The target is UPF0102 protein DRP46_12710 from a candidate division Zixibacteria bacterium.

Target sequence: MFKLPSKKPEDTRHKGRSYEQQAESYLISKGYTILERNWQASHKEIDLIAQKDDTITFVEVKGARSSKFGHPAEKVDRRKQMNLVAAAERYISENGLHGYDFQIDLITIFKGRLEHYPNAFECAD

Starting binder sequence: SEEERIRSAAKDMAEYLRQMFENGQQATPAEVADQFKKYYGLTDEQRKGVVQNLVASVAALRAAGGNREEILAIIASEKFLEALKEGFRKIFAQ

Predicted complex (target, then binder):
């Protein structure tokens, strides 16, 4: 008999939610559907992959310890940016999702404040 | 029969979509596609089709709009079930 994957939500009552969990909840509240959590392929990693309308959004989540303020592109290592773009392109190719627009966003969480920076990284569109 | 298989798969996907919009998202499309692959004996290419159908279905449901109750009513409709069946008919024909 077919059975839907059944994973209980992470227990948030023992500890506060992780930064990824907070970012996920934020995205869902804004009408996103989560496609992947902590997606990994070889040495590539993306914290969250989400969908809204005709756009697939790849999300980097940074917590308070990053201490990065201001525009994310000004403080992002170019190698990290290139790795995120390559990971996004691989995900799209592996799932045949070429009919969608793509962007890479940054979500920062600092002292309980969540900031969402859409299109914070350039995609090789 | 093949038509029974198509109907079964479409109903399984409709149930996932219903649970997603009613109870919140628990499994990702990738995790669901793995279950479809296992249960229906799909190839890797057919599994990609399941992911594509899930992504497209979510986009269409949100674009058709409205609140949760309106989306759930669309998921329960015969028109939506027939659309899912057509998607699986194409997947299984691969």
């Amino acid at each position: 008999m077919f059975k839907l994957p059944s994973k209980k939500p992470e227990d948030t009552r023992h500890k506060g939610r992780s930064y990824e969990q907070q970012a996920e909840s934020y995205l869902i509240s804004k009408g996103y559907t989560i496609l992947e959590r902590n997606w990994q392929a070889s040495h590539k990693e993306i914290d969250l992959i989400a969908q809204k309308d005709d756009t697939i959004t790849f999300v980097e989540v940074k917590g308070a310890r990053s201490s990065k303020f201001g525009h994310p592109a000004e403080k992002v290592d170019r190698r990290k940016q290139m790795n995120l773009v390559a990971a996004a392109e691989r995900y799209i190719s592996e799932n045949g999702l070429h009919g969608y627009d793509f962007q890479i966003d940054l979500i920062t969480i600092f002292k309980g404040r969540l900031e969402h920076y859409p299109n914070a990284f350039e995609c090789a569109d | 029969s093949e038509e029974e298989r198509i109907r079964s798969a479409a109903k399984d996907m409709a149930e996932y979509l219903r649970q997603m919009f009613e109870n919140g998202q628990q499994a990702t499309p990738a995790e669901v596609a793995d279950q479809f692959k296992k249960y229906y004996g799909l190839t890797d290419e057919q599994r990609k089709g399941v992911v594509q159908n899930l992504v497209a279905s979510v986009a269409a449901l949100r674009a058709a709009g409205g609140n949760r109750e309106e989306i759930l009513a669309i998921i329960a409709s015969e028109k939506f079930l027939e659309a899912l069946k057509e998607g699986f008919r194409k997947i299984f024909a691969q």

All structures and effects described here are computed predictions, and none has been measured in the laboratory.

In the Q52S variant, the predicted interaction with the target is preserved. Q52, in the binder's third helix, hydrogen-bonds to the backbone of target N95 and G96, whereas the shorter serine only grazes them and L97. These bonds appear dispensable. The starting design remains the template, the best design so far and the basis for the next variant.

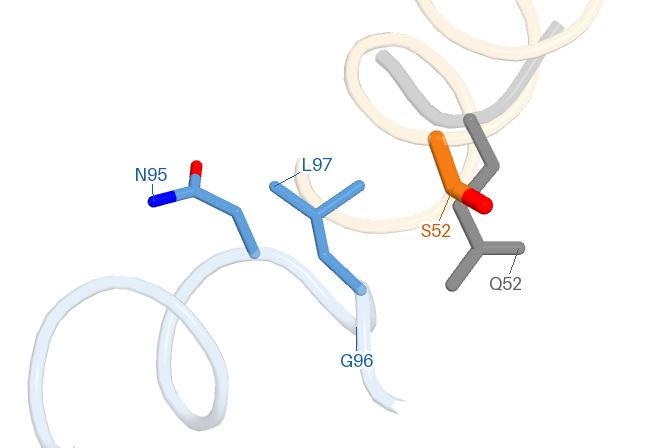
Q52S beside target N95, G96 and L97, with the old side chain gray, the new one orange and target residues blue. Throughout, dashed lines are the polar contacts of just the one model drawn; the description keeps to bonds found in a majority of the models.

With Q26V and A59K, predicted binding improves. In the loop after the binder's first helix, Q26 lies at the fringe of target K7 and R37; valine rests against K7, and its backbone hydrogen-bonds to R37. In the third helix, A59 scarcely reaches the target, while lysine forms a salt bridge with target D54. Binder M20 also meets target T33. Either substitution could account for the gain, and both enter the template.

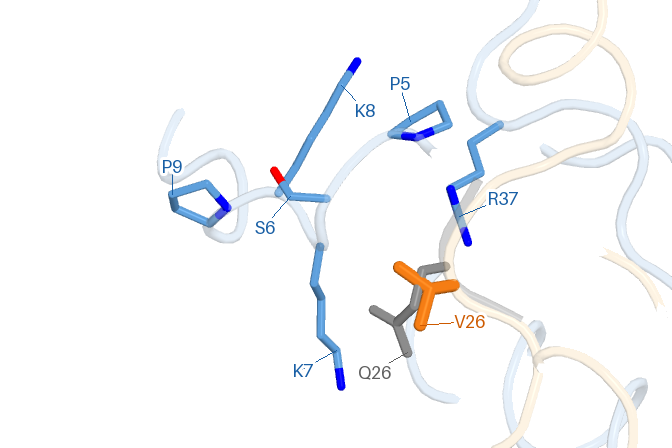
Q26V beside the target's P5 to P9 segment and R37.

The interface of V51T is likely worse than that of the template. V51, in the binder's third helix, lies against target N95, and threonine largely loses this contact. The two side chains are similar in shape, so the cost may come from exchanging a methyl group for a hydroxyl that finds no partner on the target. Valine stays.

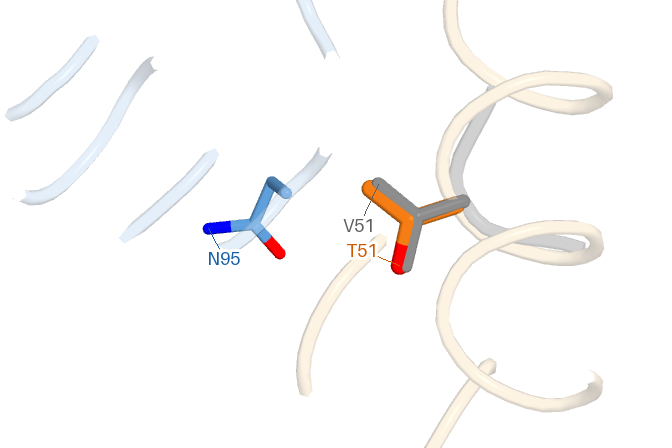
V51T beside target N95.

In the R62K variant, the modelled interaction is maintained. Arginine, further along the third helix, hydrogen-bonds to target T33 and the backbone of G31. Lysine keeps both bonds with less packing on G31, and binder V26 picks up a contact with target K8. Either long, basic donor seems adequate, and the template is unchanged.

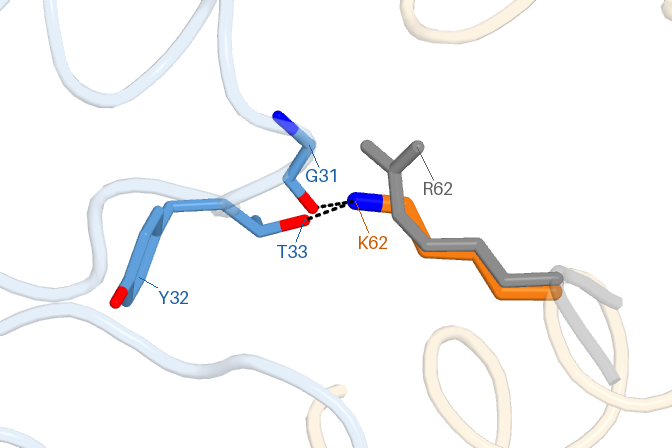
R62K beside target G31, Y32 and T33.

With Q35E, binding is predicted to strengthen. In the template, this glutamine of the binder's second helix touches target F2 and P5. Glutamate lies against F2 and K3 and hydrogen-bonds to the K3 backbone. Glutamine made that bond in the starting design too, so the advantage may owe more to placing a negative charge beside the target's lysine-rich N-terminal segment. E35 is carried forward.

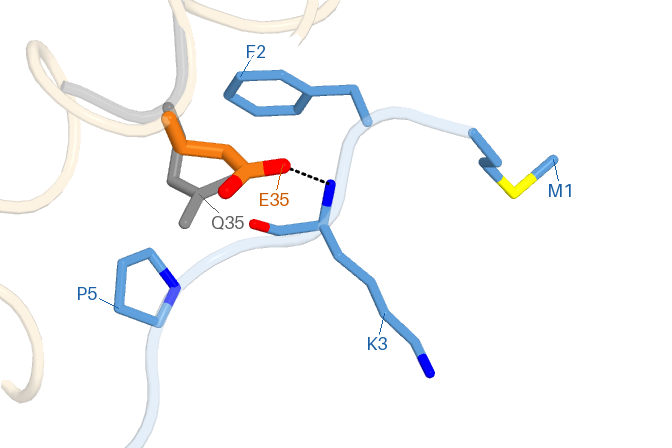
Q35E beside target M1, F2, K3 and P5.

The interface formed with D12I, A27M and E35Y is likely far worse than the template's. All three larger or more hydrophobic side chains reach target L4, but tyrosine gives up the charge of E35 and its bond to K3. Elsewhere, binder V26 loses its bond to target R37, binder A30 leaves target E36, and binder F36 leaves target F2. Added bulk around L4 may displace neighbouring contacts, although no single substitution can be blamed. None is kept.

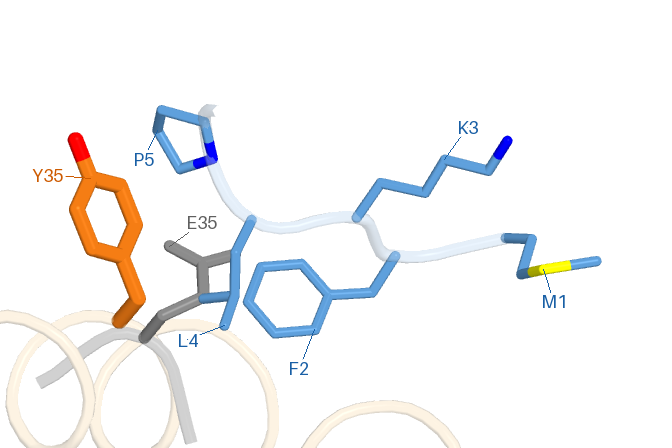
E35Y beside target residues M1 to P5.

In the Y40F variant, the predicted interaction is weakened. Y40, in the binder's second helix, only brushes target F2. Phenylalanine makes fuller contact, while binder D12 and E15 reach target M1 and binder Q25 reaches target T33. These added contacts do not explain the decline, and the template retains tyrosine.

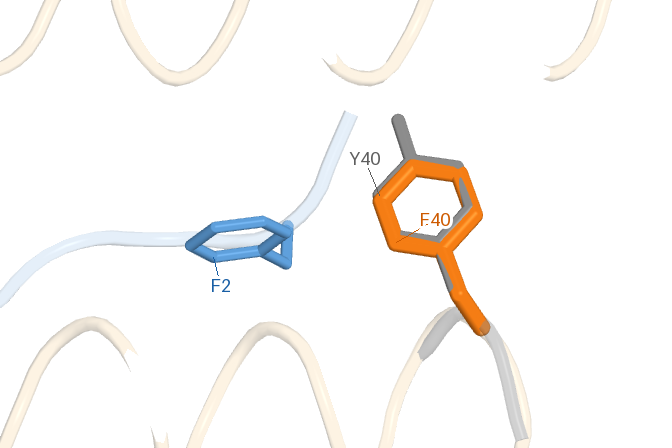
Y40F beside target F2.

With Q25R, F36L and V55T, predicted binding weakens sharply. The complex cannot be modelled reliably, so only the original contacts are known. Binder Q25 hydrogen-bonds to the backbone of target I34, binder F36 rests on target F2, and binder V55 nestles among target L35, Q51, L97 or nearby Y100. A hydroxyl could be costly in that largely nonpolar setting, but the three effects cannot be separated. The variant is discarded.

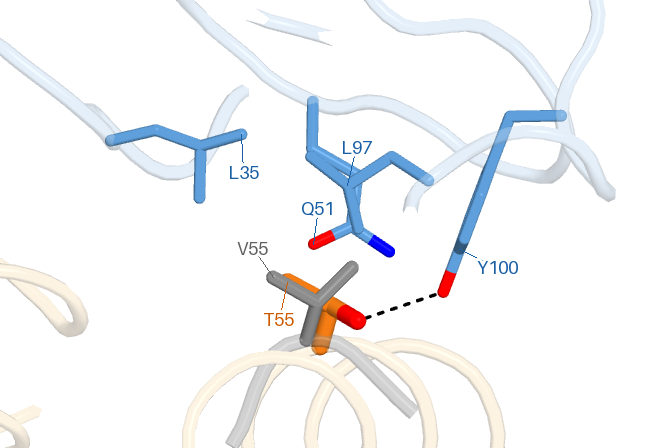
V55T amid target L35, Q51, L97 and Y100.

The interface with P29I, R62K and A93S is likely far better than that of the template. P29, at the start of the binder's second helix, contacts target L35. Isoleucine covers both T33 and L35 on that strand, and two backbone-to-backbone hydrogen bonds appear, from binder I29 to target I34 and from binder A30 to target L35. Proline has no amide hydrogen, so replacing it plausibly lets the main chain engage the strand.

Binder K62 bonds to target G31 and T33, as it did without benefit when tried alone, and position 93 makes no lasting target contact as alanine or serine. P29I is thus the most plausible source of the gain, though it is not tested by itself. All three substitutions join the template.

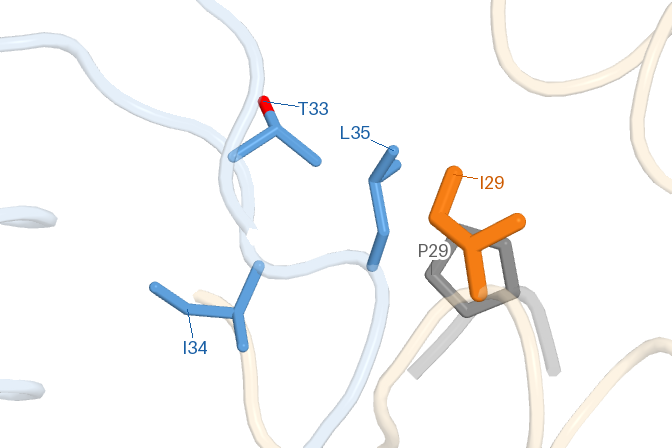
P29I against target T33, I34 and L35.

In the K59S variant, the computed interaction is essentially unchanged. Binder K59 lies against target D53 and pairs with D54. Serine replaces the salt bridge with a hydrogen bond to D54, and binder V58 gains contact with target Q51. A positive charge therefore seems unnecessary here, though the template keeps lysine.

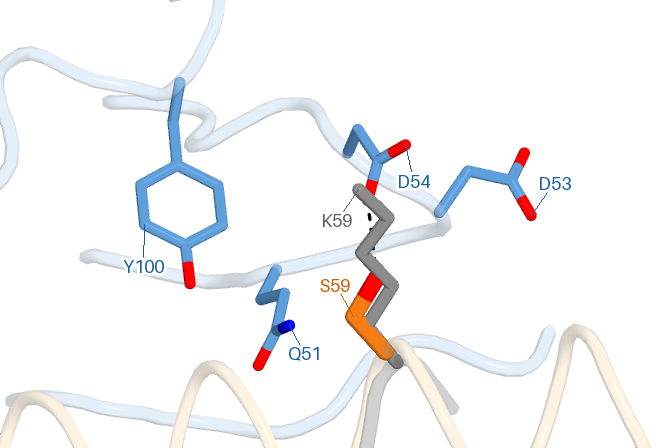
K59S near target Q51, D53, D54 and Y100.

With E35L and F36P, predicted binding deteriorates greatly, and no dependable arrangement of the complex emerges. Both original binder residues contact target F2, and E35 also bonds to the K3 backbone. Leucine cannot make that side-chain bond, while proline removes an aromatic ring and may distort the second helix. Neither is adopted.

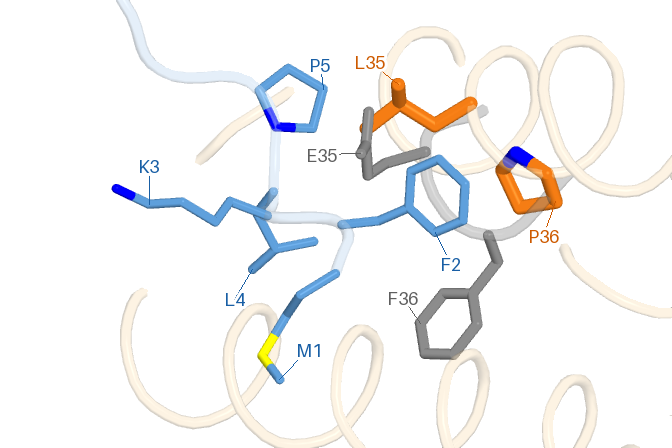
E35L and F36P beside target residues M1 to P5.

The interface with I29N, A30L and E35D is likely much poorer than the template's, and again the binder cannot be placed with confidence. Asparagine would put a polar group where I29 covers target T33 and L35. Leucine may crowd the close approach of A30 to target L35 and E36, and aspartate keeps the charge of E35 but shortens its reach toward target K3. Any of these could contribute, and the template stands.

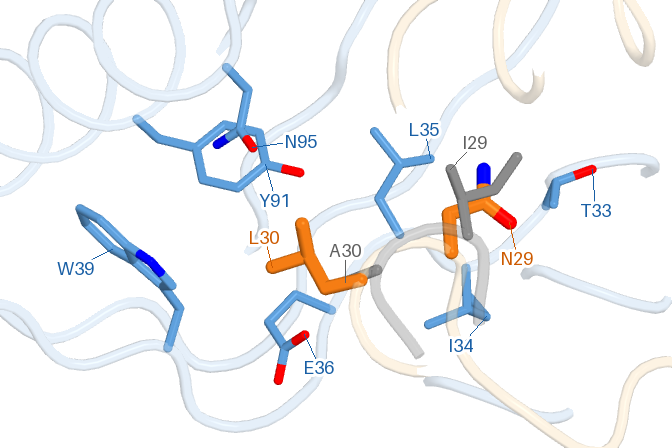
I29N and A30L near the target's T33 to E36 strand, W39, Y91 and N95.

In the variant carrying D12N, Y39E and K62R, the predicted interaction is preserved. Binder N12 touches target F2 as aspartate did. At binder position 39, glutamate keeps the tyrosine's contacts with target M1 and F2 and adds hydrogen bonds to their backbone. Binder R62 still bonds to target T33, but only packs against G31. The exchanges bring no net advantage and are left behind.

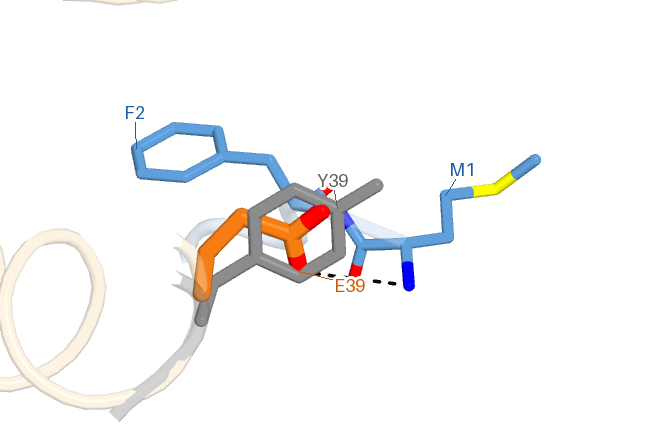
Y39E beside target M1 and F2.

With A27N, modelled binding holds steady. Alanine and asparagine at this binder loop position both rest on target P5. Binder E35 loses its hydrogen bond to target K3 without evident cost, which suggests that this bond alone does not explain the value of glutamate. A27 is retained.

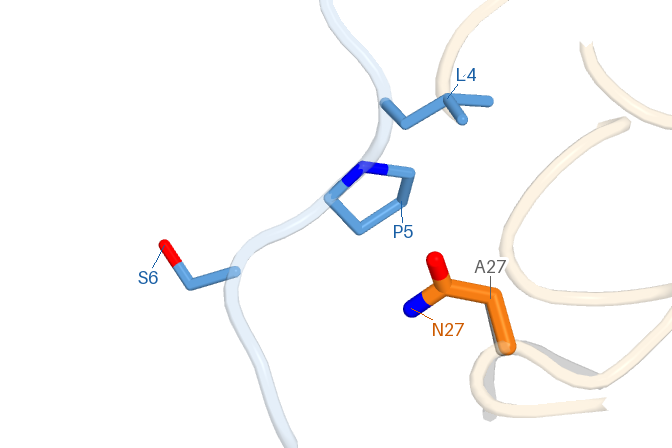
A27N beside target L4, P5 and S6.

The interface of Y39F is likely on a par with the template's. Both rings lie against target M1 and F2 from the binder's second helix, so the tyrosine hydroxyl appears to add little. The template keeps Y39.

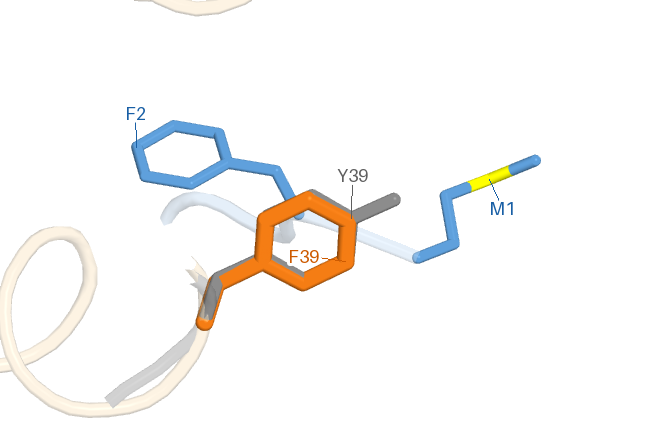
Y39F beside target M1 and F2.

In the variant combining F36L, Y39F and K62Y, the predicted interaction is weaker. Binder L36 still contacts target F2, and F39 still covers M1 and F2. Y62, however, loses the lysine's hydrogen bonds to target G31 and T33 and hardly meets either residue. Binder E35 shifts from target K3 toward P5, and binder Q19 gains target L4. Since Y39F alone is neutral, the lost bonds at 62 or the smaller side chain at 36 are the likelier causes. The set is not kept.

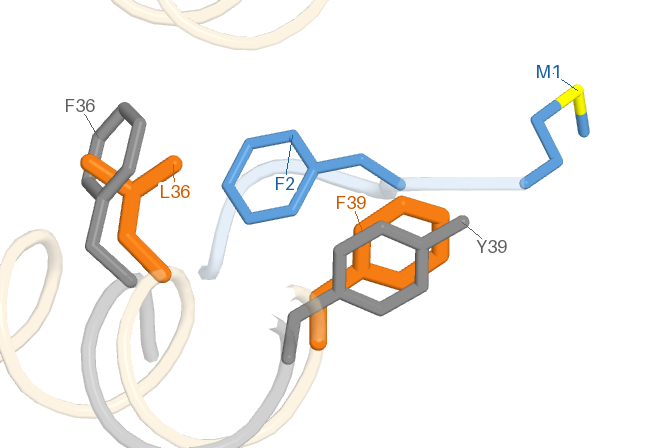
Y39F and F36L beside target M1 and F2.

With V26A and A27S, predicted binding stays level. Binder A26 gives up the valine's contact with target S6 but retains K7 and the backbone bond to R37, which needs no particular side chain. Binder S27 stays on target P5 and adds a hydrogen bond to its backbone, while binder E35 again releases its bond to K3. The loop seems to tolerate small residues, and the template is unchanged.

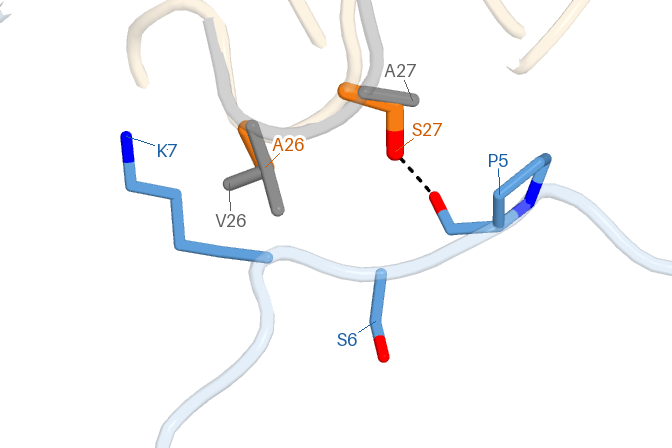
V26A and A27S beside target P5, S6 and K7.

The interface with I29R and K48I is likely worse than that of the template. Binder R29 keeps the backbone bond to target I34 and the contact with L35, and adds hydrogen bonds to T33 and Q51. Yet binder V58 loses its contact with T33, and binder K62 its bond to it. In the third helix, I48 touches target N95 as lysine did. Arginine may be competing with its neighbours for T33, although K48I could also contribute. Neither substitution is retained.

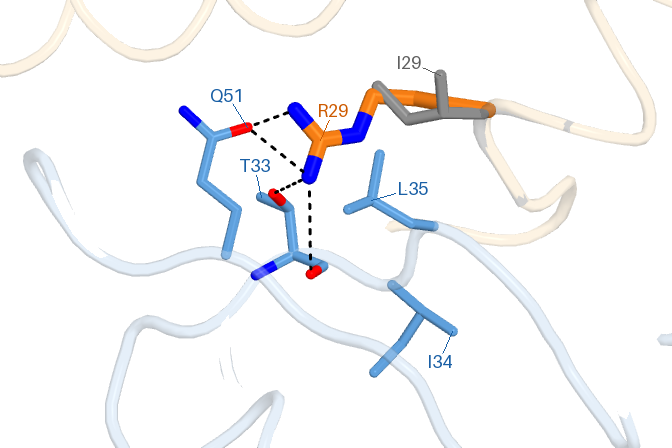
I29R beside target T33, I34, L35 and Q51.

The best design overall carries Q26V, P29I, Q35E, A59K, R62K and A93S. Its interface is modelled with confidence and is predicted to be far better than that of the starting design.

Final binder sequence: SEEERIRSAAKDMAEYLRQMFENGQVATIAEVADEFKKYYGLTDEQRKGVVQNLVASVKALKAAGGNREEILAIIASEKFLEALKEGFRKIFSQ

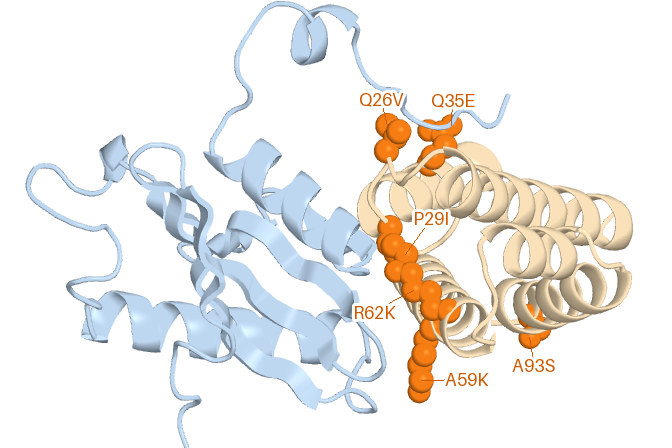
The final complex, with the target pale blue, the binder pale orange and side chains that differ from the start as orange spheres.

The predictions favor a binder that engages the target's T33 to R37 strand through its main chain, using binder positions 26, 29 and 30. The best model places hydrophobic isoleucine at 29 over target T33 and L35, with a small alanine at 30. From the third helix, it sets nonpolar valines at 51 and 55 toward target N95 and the L35 and Y100 patch, and a long basic donor at 62 toward G31 and T33, where lysine and arginine both serve. Against the target's N-terminal segment, the predictions favor glutamate at binder position 35, together with F36 and Y40 near target F2. Binder positions 26, 27, 39, 52 and 59 allow some latitude.

Threonine at 51 and phenylalanine at 40 are each disfavored on their own. Evidence from combined substitutions also argues, less directly, against polar residues at 29 and 55, tyrosine at 62, replacement of E35 or F36, and extra bulk at 30 or around target L4. Additional contacts do not reliably improve predicted binding, particularly when existing ones are displaced.